Engineer: The target is a four helix bundle protein from Bacteroidota, possibly one domain of it: MHNFRQLQIWKEGMAIAKATYLLINILPSKEKFGLISQISRCAVSVPSNVAEGSSRSSNKEFGHFLSIALGSLFELETQLLLSADLGFLTSEHIESLLTEIIQLQKKISTFKKTLI

The starting design is an 81-residue minibinder: HRTLLEILRRRRPTLPPAARRFLDRVVAEAERRAGGREPTYEDVMEGVDVRVPEVRTREDRPAAIAVILLILRANREVLNQ

Folding the sequences together gives this model.
């Protein structure tokens, strides 16, 4: 059993989710139909799956949930880039957040390898 | 080794003024919670949670985002020392 609140990947996932939640509140509601919902889902999914995986008894199960969290980070990256391409956000809005998302993608990938 | 607060202080000047003010309020809350001991990442993020509701309805949301991400980066620096 892991104390998921002490996992650095969970802490970073929570911080990214908070920042993402504040970011989407900048967007005009009429122009962010669909994307707001998808971005929110992906952002929350990251720390949720880290926590879920940490509750499992085996490293294989933990690794499976970490793969889901990692997939959500790739979706989140894509959706933020799409939001900028569509003009809903500027590059300046998302640059720092994207950097941290990518760093967490790398950290989760490395952490998964320690479970094999 | 630098503490989390020492790193935040060093990087504070890189923030816009609104973000600096938000960071200062977050740090003050973290220090209050720590009660004299060195504030942890958890203390600082609880300070964020206390202060975020104050900015959700204002154009200062980018400032809160910048501070959250700075805290994340600063904590990563602590762990990599």
């Amino acid at each position: 059993m892991h104390n998921f609140r002490q996992l650095q990947i969970w802490k970073e996932g929570m911080a990214i989710a908070k920042a993402t939640y504040l970011l989407i509140n900048i967007l005009p509601s009429k122009e962010k139909f669909g994307l707001i919902s998808q971005i929110s889902r992906c952002a929350v999914s990251v720390p949720s799956n880290v926590a879920e995986g940490s509750s499992r008894s085996s490293n294989k199960e933990f690794g499976h949930f970490l793969s889901i969290a990692l997939g959500s980070l790739f979706e989140l990256e894509t959706q933020l880039l799409l939001s900028a391409d569509l003009g809903f956000l500027t590059s300046e809005h998302i640059e720092s957040l994207l950097t941290e998302i990518i760093q967490l993608q790398k950290k989760i990938s490395t952490f998964k390898k320690t479970l094999i | 080794h630098r503490t989390l607060l020492e790193i935040l202080r060093r990087r504070r000047p890189t923030l816009p003024p609104a973000a600096r003010r938000f960071l200062d309020r977050v740090v003050a809350e973290a220090e209050r919670r720590a009660g004299g001991r060195e504030p942890t990442y958890e203390d600082v993020m609880e300070g964020v949670d206390v202060r975020v509701p104050e900015v959700r309805t204002r154009e200062d949301r980018p400032a809160a985002i910048a501070v959250i991400l700075l805290i994340l980066r600063a904590n990563r620096e602590v762990l990599n020392q």

Where do they meet?

Analyst: Every structure and outcome here is computed, not measured. Binder helix 4 lies along a helical patch formed by target A15, A19, L22, L23 and L97. Binder R73 and R76 form salt bridges with target E100, and R76 also with target E12. From helix 3, binder E42 and D49 pair with target K11 and K18.

Engineer: Would P to L at binder position 62 leave binding unaffected?

Analyst: No, predicted binding rises sharply. The helix 4 proline has no steady contact, whereas leucine rests against target H93. Added packing and a residue better suited to a helix may both help. This becomes the baseline.

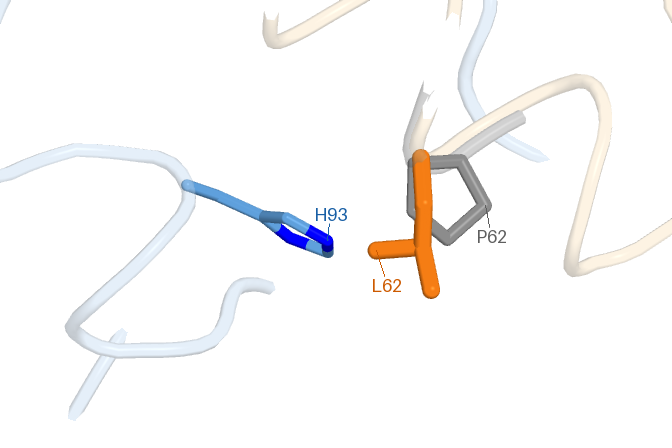
P to L at position 62 beside target H93, with the old side chain gray, the new orange and target residues blue. These views use one predicted model apiece and draw its polar contacts as dashes; the text counts only contacts that most of the models share.

Engineer: How would binding shift with I to A at position 68 and L to F at position 72?

Analyst: It is predicted to weaken greatly. On helix 4, I68 meets target A19, L22 and L23, and L72 meets target A15, I16, A19 and E100. The variant cannot be placed reliably, and neither mutation can be blamed alone.

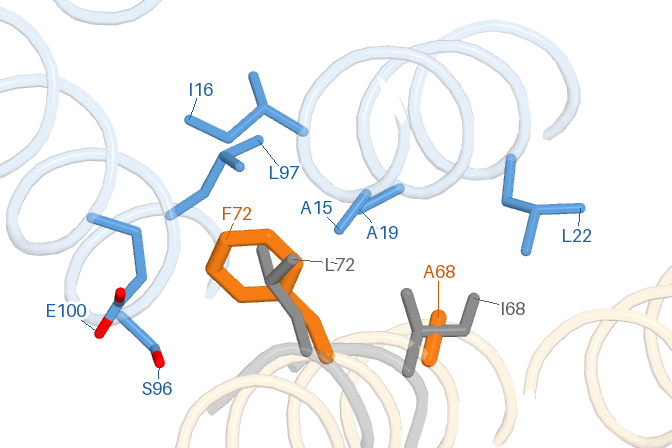
I to A at position 68 and L to F at position 72, with target A15, A19 and E100.

Engineer: Would R to K at position 61 strengthen the grip?

Analyst: No, modelled binding stays roughly level. On helix 4, arginine touches target I26 and P28, and lysine target N25 and I26, so either long, positive side chain seems adequate. The baseline keeps arginine.

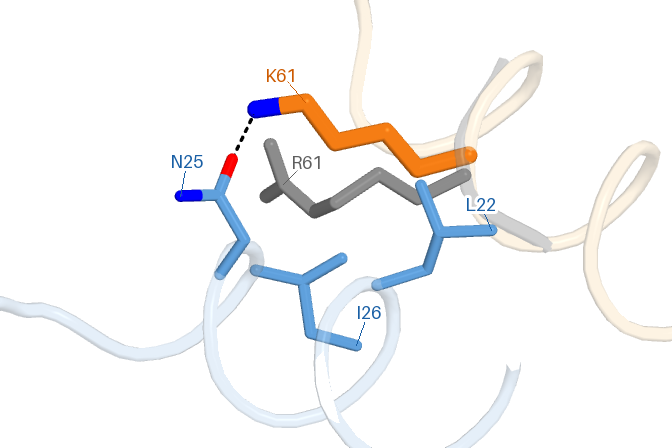
R to K at position 61, with target N25 and I26.

Engineer: How does D to I at position 49 affect the bound state?

Analyst: It is predicted to be destabilised. Both residues lean on target L22, so the contacts leave this unexplained, though isoleucine forfeits any attraction to nearby target K18.

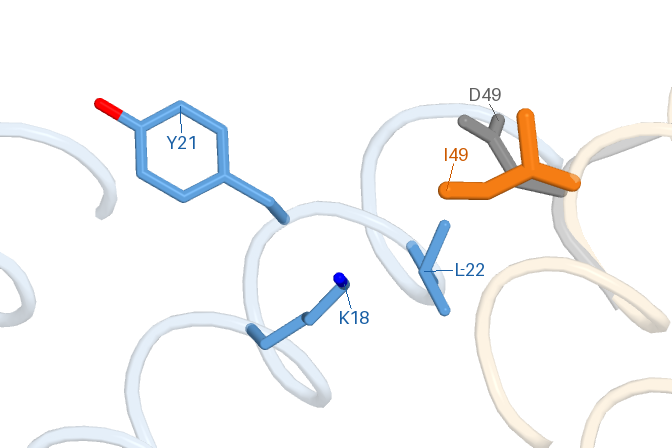
D to I at position 49, with target K18 and L22.

Engineer: Suppose I to V at position 68 were present. Would the binder be poorer?

Analyst: Yes, poorer by prediction. Isoleucine reaches target A19, L22 and L23, but valine only target A15. One carbon shorter, it probably fills this hydrophobic patch less well.

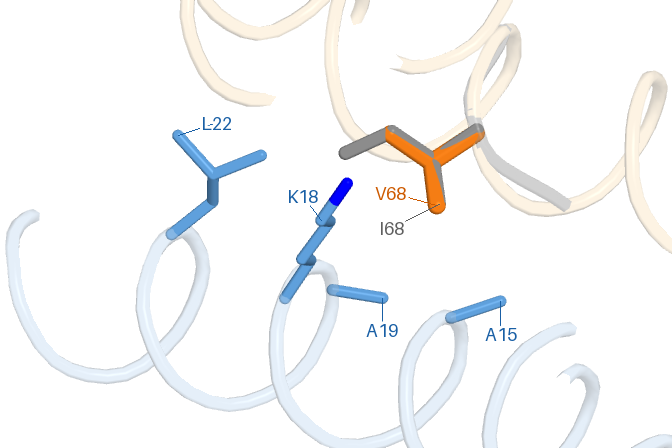
I to V at position 68, with target A15, A19 and L22.

Engineer: Does L to V at position 79 improve or worsen binding?

Analyst: It improves predicted binding and joins the baseline. Near the end of helix 4, leucine touches target Q8 and K11, valine only Q8. Binder R76 regains a salt bridge to target E12, but that also happens in variants that bring no improvement, so the cause is unclear.

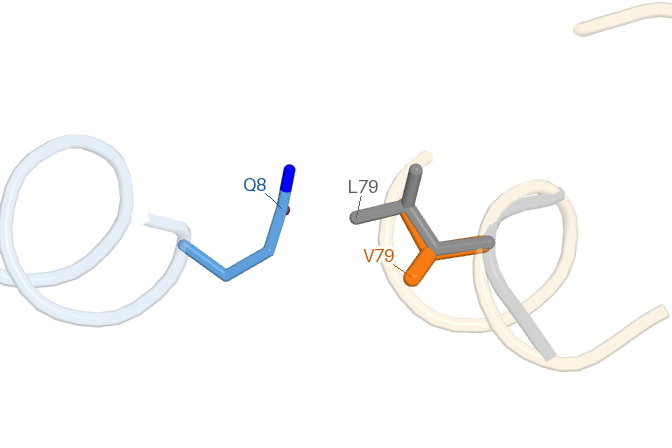
L to V at position 79, with target Q8.

Engineer: Is it true that L to W at position 72 leaves binding unaffected?

Analyst: No, computed binding drops steeply. Leucine fits among target E12, A15 and E100, while tryptophan yields no trustworthy bound arrangement. Its double ring is probably too bulky.

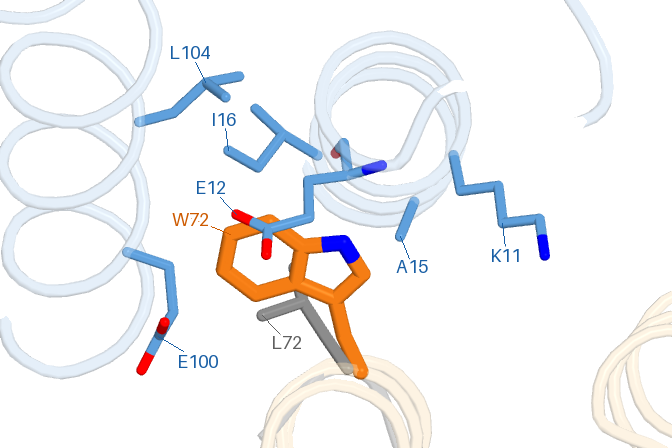
L to W at position 72, with target E12, A15 and E100.

Engineer: How would binding shift with D to A at position 49?

Analyst: It is expected to weaken greatly. In this baseline, aspartate forms a salt bridge with target K18, while alanine only grazes target L22. The binder moves, and its Y41 and E42 lose target K11. Since isoleucine also loses ground here, the charge probably matters.

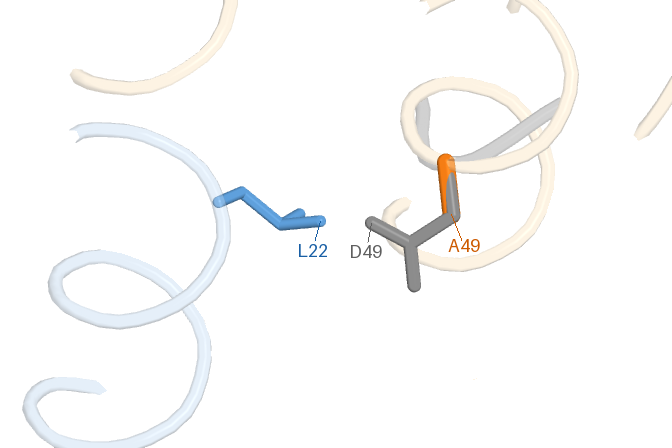
D to A at position 49, with target L22.

Engineer: Would L to Y at position 62 tighten the grip?

Analyst: No, predicted binding stays about where it is. Both cover target I26 and H93, and tyrosine's added hydrogen bond to H93 brings no evident gain. Packing seems to be what counts, and leucine stays.

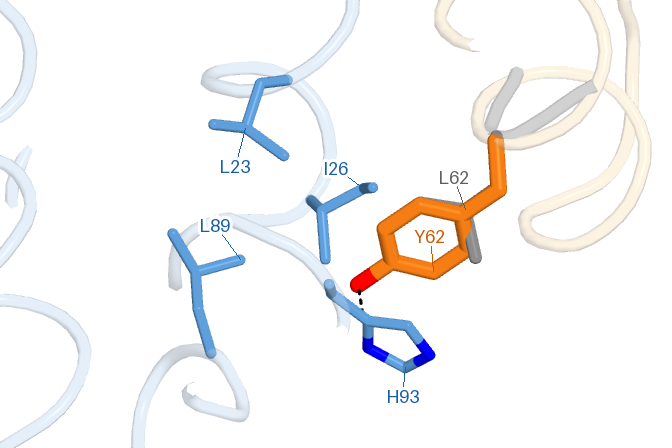
L to Y at position 62, with target I26 and H93.

Engineer: What do P to S at position 16 and E to D at position 54 do to the bound state?

Analyst: They are predicted to stabilise it, and both enter the baseline. Binder position 16 is in a loop and 54 in helix 3. Neither steadily touches the target before or after, so contacts cannot explain the gain or assign the credit.

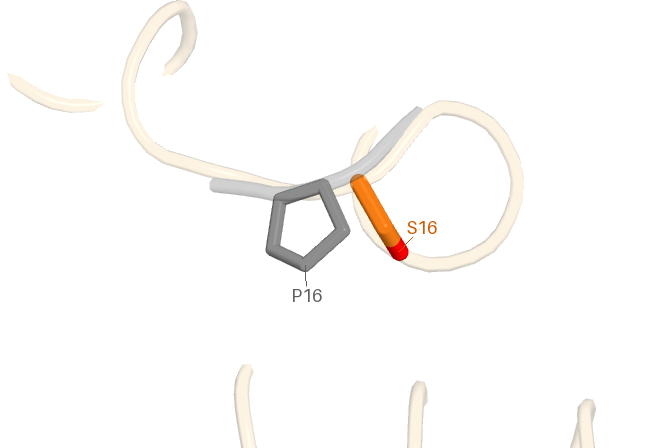
P to S at position 16, with no target residue near enough to draw.

Engineer: Suppose the binder had A to P at position 18 and L to I at position 72. Would it be poorer?

Analyst: Yes, far poorer as modelled. Binder position 18 has no steady target contact either way, but proline could disrupt helix 2. Isoleucine at 72 keeps target E12 and A15 but loses E100. Either mutation could be responsible.

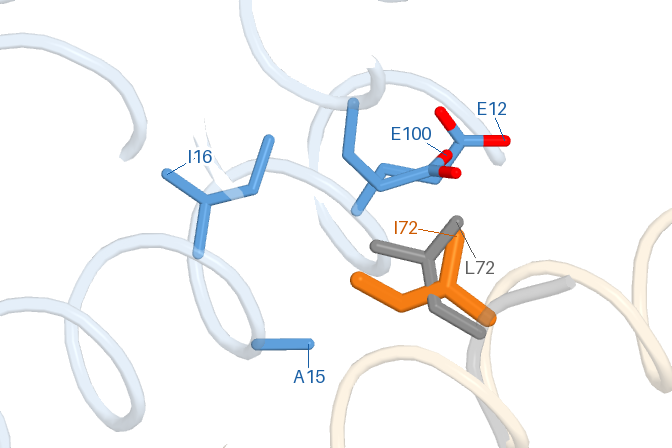
L to I at position 72, with target E12, A15 and E100.

Engineer: Do M to D at position 45 and I to M at position 68 improve or worsen binding?

Analyst: They worsen predicted binding substantially. On helix 3, position 45 trades packing against target K18 for a salt bridge. Position 68 keeps target K18 and A19 but swaps A15 for L22. The new charge pair apparently cannot offset the altered packing, though the two effects are not separated.

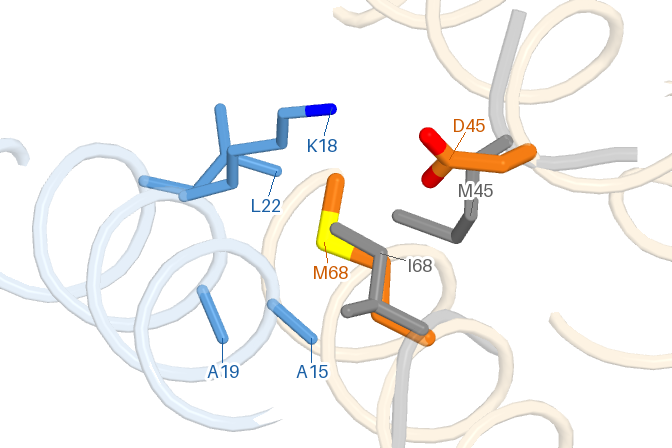
M to D at position 45 and I to M at position 68, with target A15, K18 and L22.

Engineer: Would R to F at position 61 and I to W at position 65 leave binding unaffected?

Analyst: No, computed binding falls a long way. Position 61 trades target I26 for L22. On the same helix, I65 sits on target A19, L22 and L23, while tryptophan leaves L22 and reaches target H93 and S96. The binder shifts, and its R58 and L62 lose target H93. The combined bulk may displace the helix.

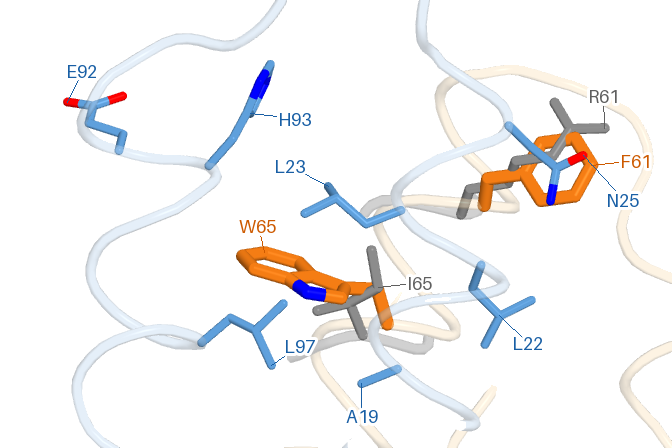
R to F at position 61 and I to W at position 65, with target L22, N25 and H93.

Engineer: How would binding shift with L to I at position 69?

Analyst: Essentially no shift is predicted. Both lie against target S96, L97 and E100, suggesting this helix 4 position accepts either shape. The baseline keeps leucine.

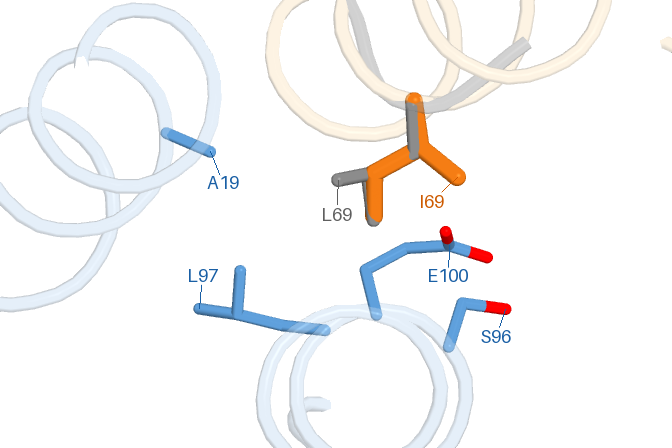
L to I at position 69, with target S96, L97 and E100.

Engineer: Would R to G at position 73 and R to K at position 76 strengthen the grip?

Analyst: No, the predicted grip is much weaker. The arginines supply salt bridges to target E100 and E12, and without them no dependable pose emerges. Glycine removes a side chain and lysine has less reach, but their separate costs are unknown.

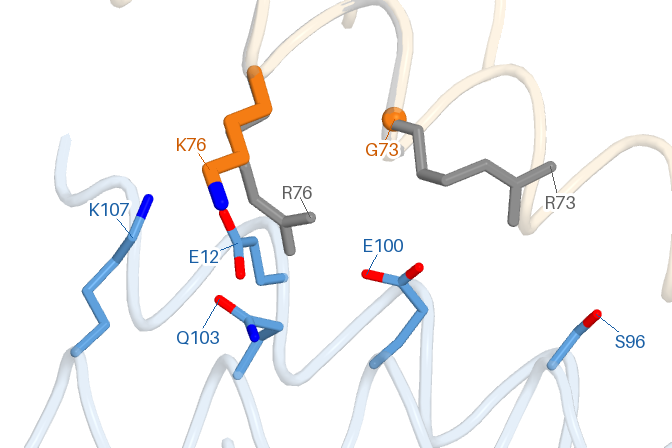
R to G at position 73 and R to K at position 76, with target E12 and E100.

Engineer: How do I to G at position 65 and L to I at position 69 affect the bound state?

Analyst: The modelled complex is strongly destabilised. Glycine loses target L23 and only brushes A19 and L22, while position 69 trades target S96 for A19. The mutation at 69 is neutral alone, so glycine is the likely cause, through lost packing or a looser helix.

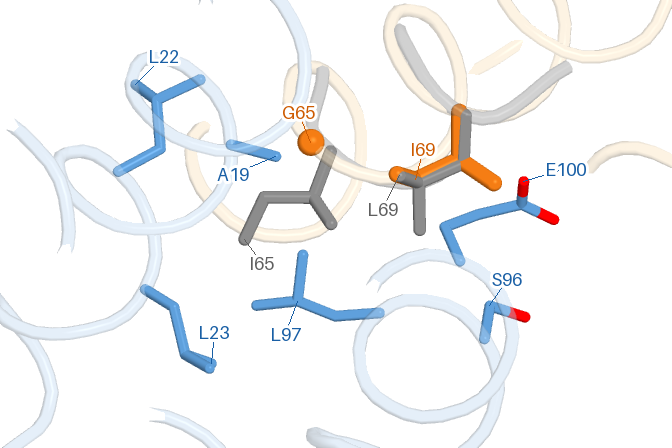
I to G at position 65 and L to I at position 69, with target A19, L22 and L97.

Engineer: Suppose R to T at position 73 were present. Would the binder be poorer?

Analyst: Yes, it is expected to be far poorer. Arginine lies against target E100 and pairs with its charge, while short, neutral threonine scarcely reaches target S96 and E100. The binder moves, and helix 3 loses its salt bridges to target K11 and K18, suggesting R73 anchors the pose.

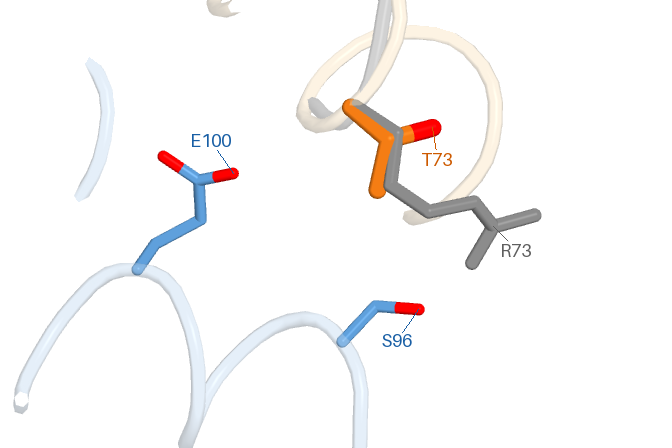
R to T at position 73, with target S96 and E100.

Engineer: Does L to T at position 62 improve or worsen binding?

Analyst: It worsens predicted binding. Threonine loses target H93 and only skims I26. It seems too small to span both as leucine and tyrosine do.

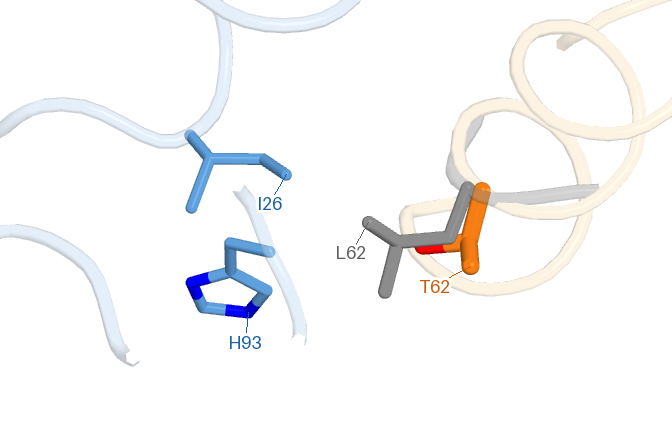
L to T at position 62, with target I26 and H93.

Engineer: Would V to I at position 52 and R to Y at position 76 leave binding unaffected?

Analyst: No, computed binding drops heavily. Position 52, on helix 3, loses target L22. Tyrosine rests on target K107, removing a repulsion but giving up the salt bridges to target E12 and E100. That loss plausibly matters, though neither mutation is isolated.

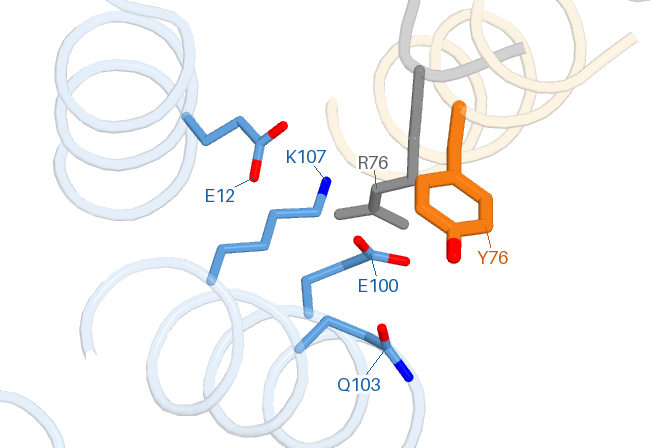
R to Y at position 76, with target E12, E100 and K107.

Engineer: Which design comes out best?

Analyst: The one carrying P to L at position 62, L to V at position 79, P to S at position 16 and E to D at position 54. It is predicted to bind far better than the start, with a confidently modelled interface: HRTLLEILRRRRPTLSPAARRFLDRVVAEAERRAGGREPTYEDVMEGVDVRVPDVRTREDRLAAIAVILLILRANREVVNQ

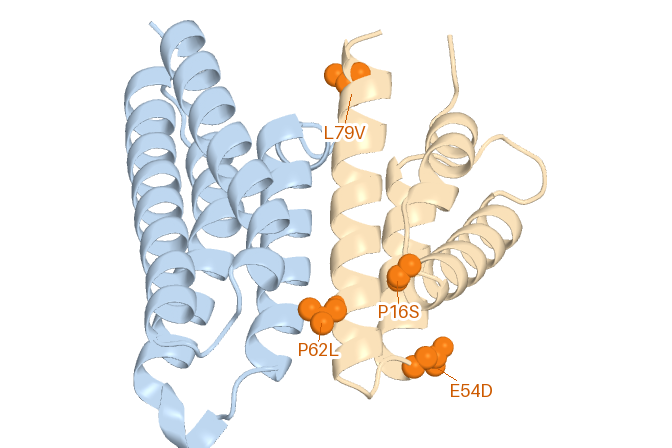
The final complex, target pale blue and binder pale orange, with side chains that differ from the start as orange spheres.

Engineer: What does this target want from a binder?

Analyst: The predictions favor a helix with medium-sized hydrophobic side chains over target A15, A19, L22, L23 and L97: isoleucine at binder positions 65 and 68, leucine or isoleucine at 69, and leucine at 72. Position 62 does best with leucine or tyrosine spanning target I26 and H93.

Around that core they favor complementary charges, with binder D49 facing target K18, and binder R73 and R76 facing the target's acidic E100 and E12. Binder V79 and the pair S16 and D54 are also favored, for unclear reasons. They argue against shrinking 62, 65 or 68, crowding 72 with tryptophan, or removing the charge at 49 or 73.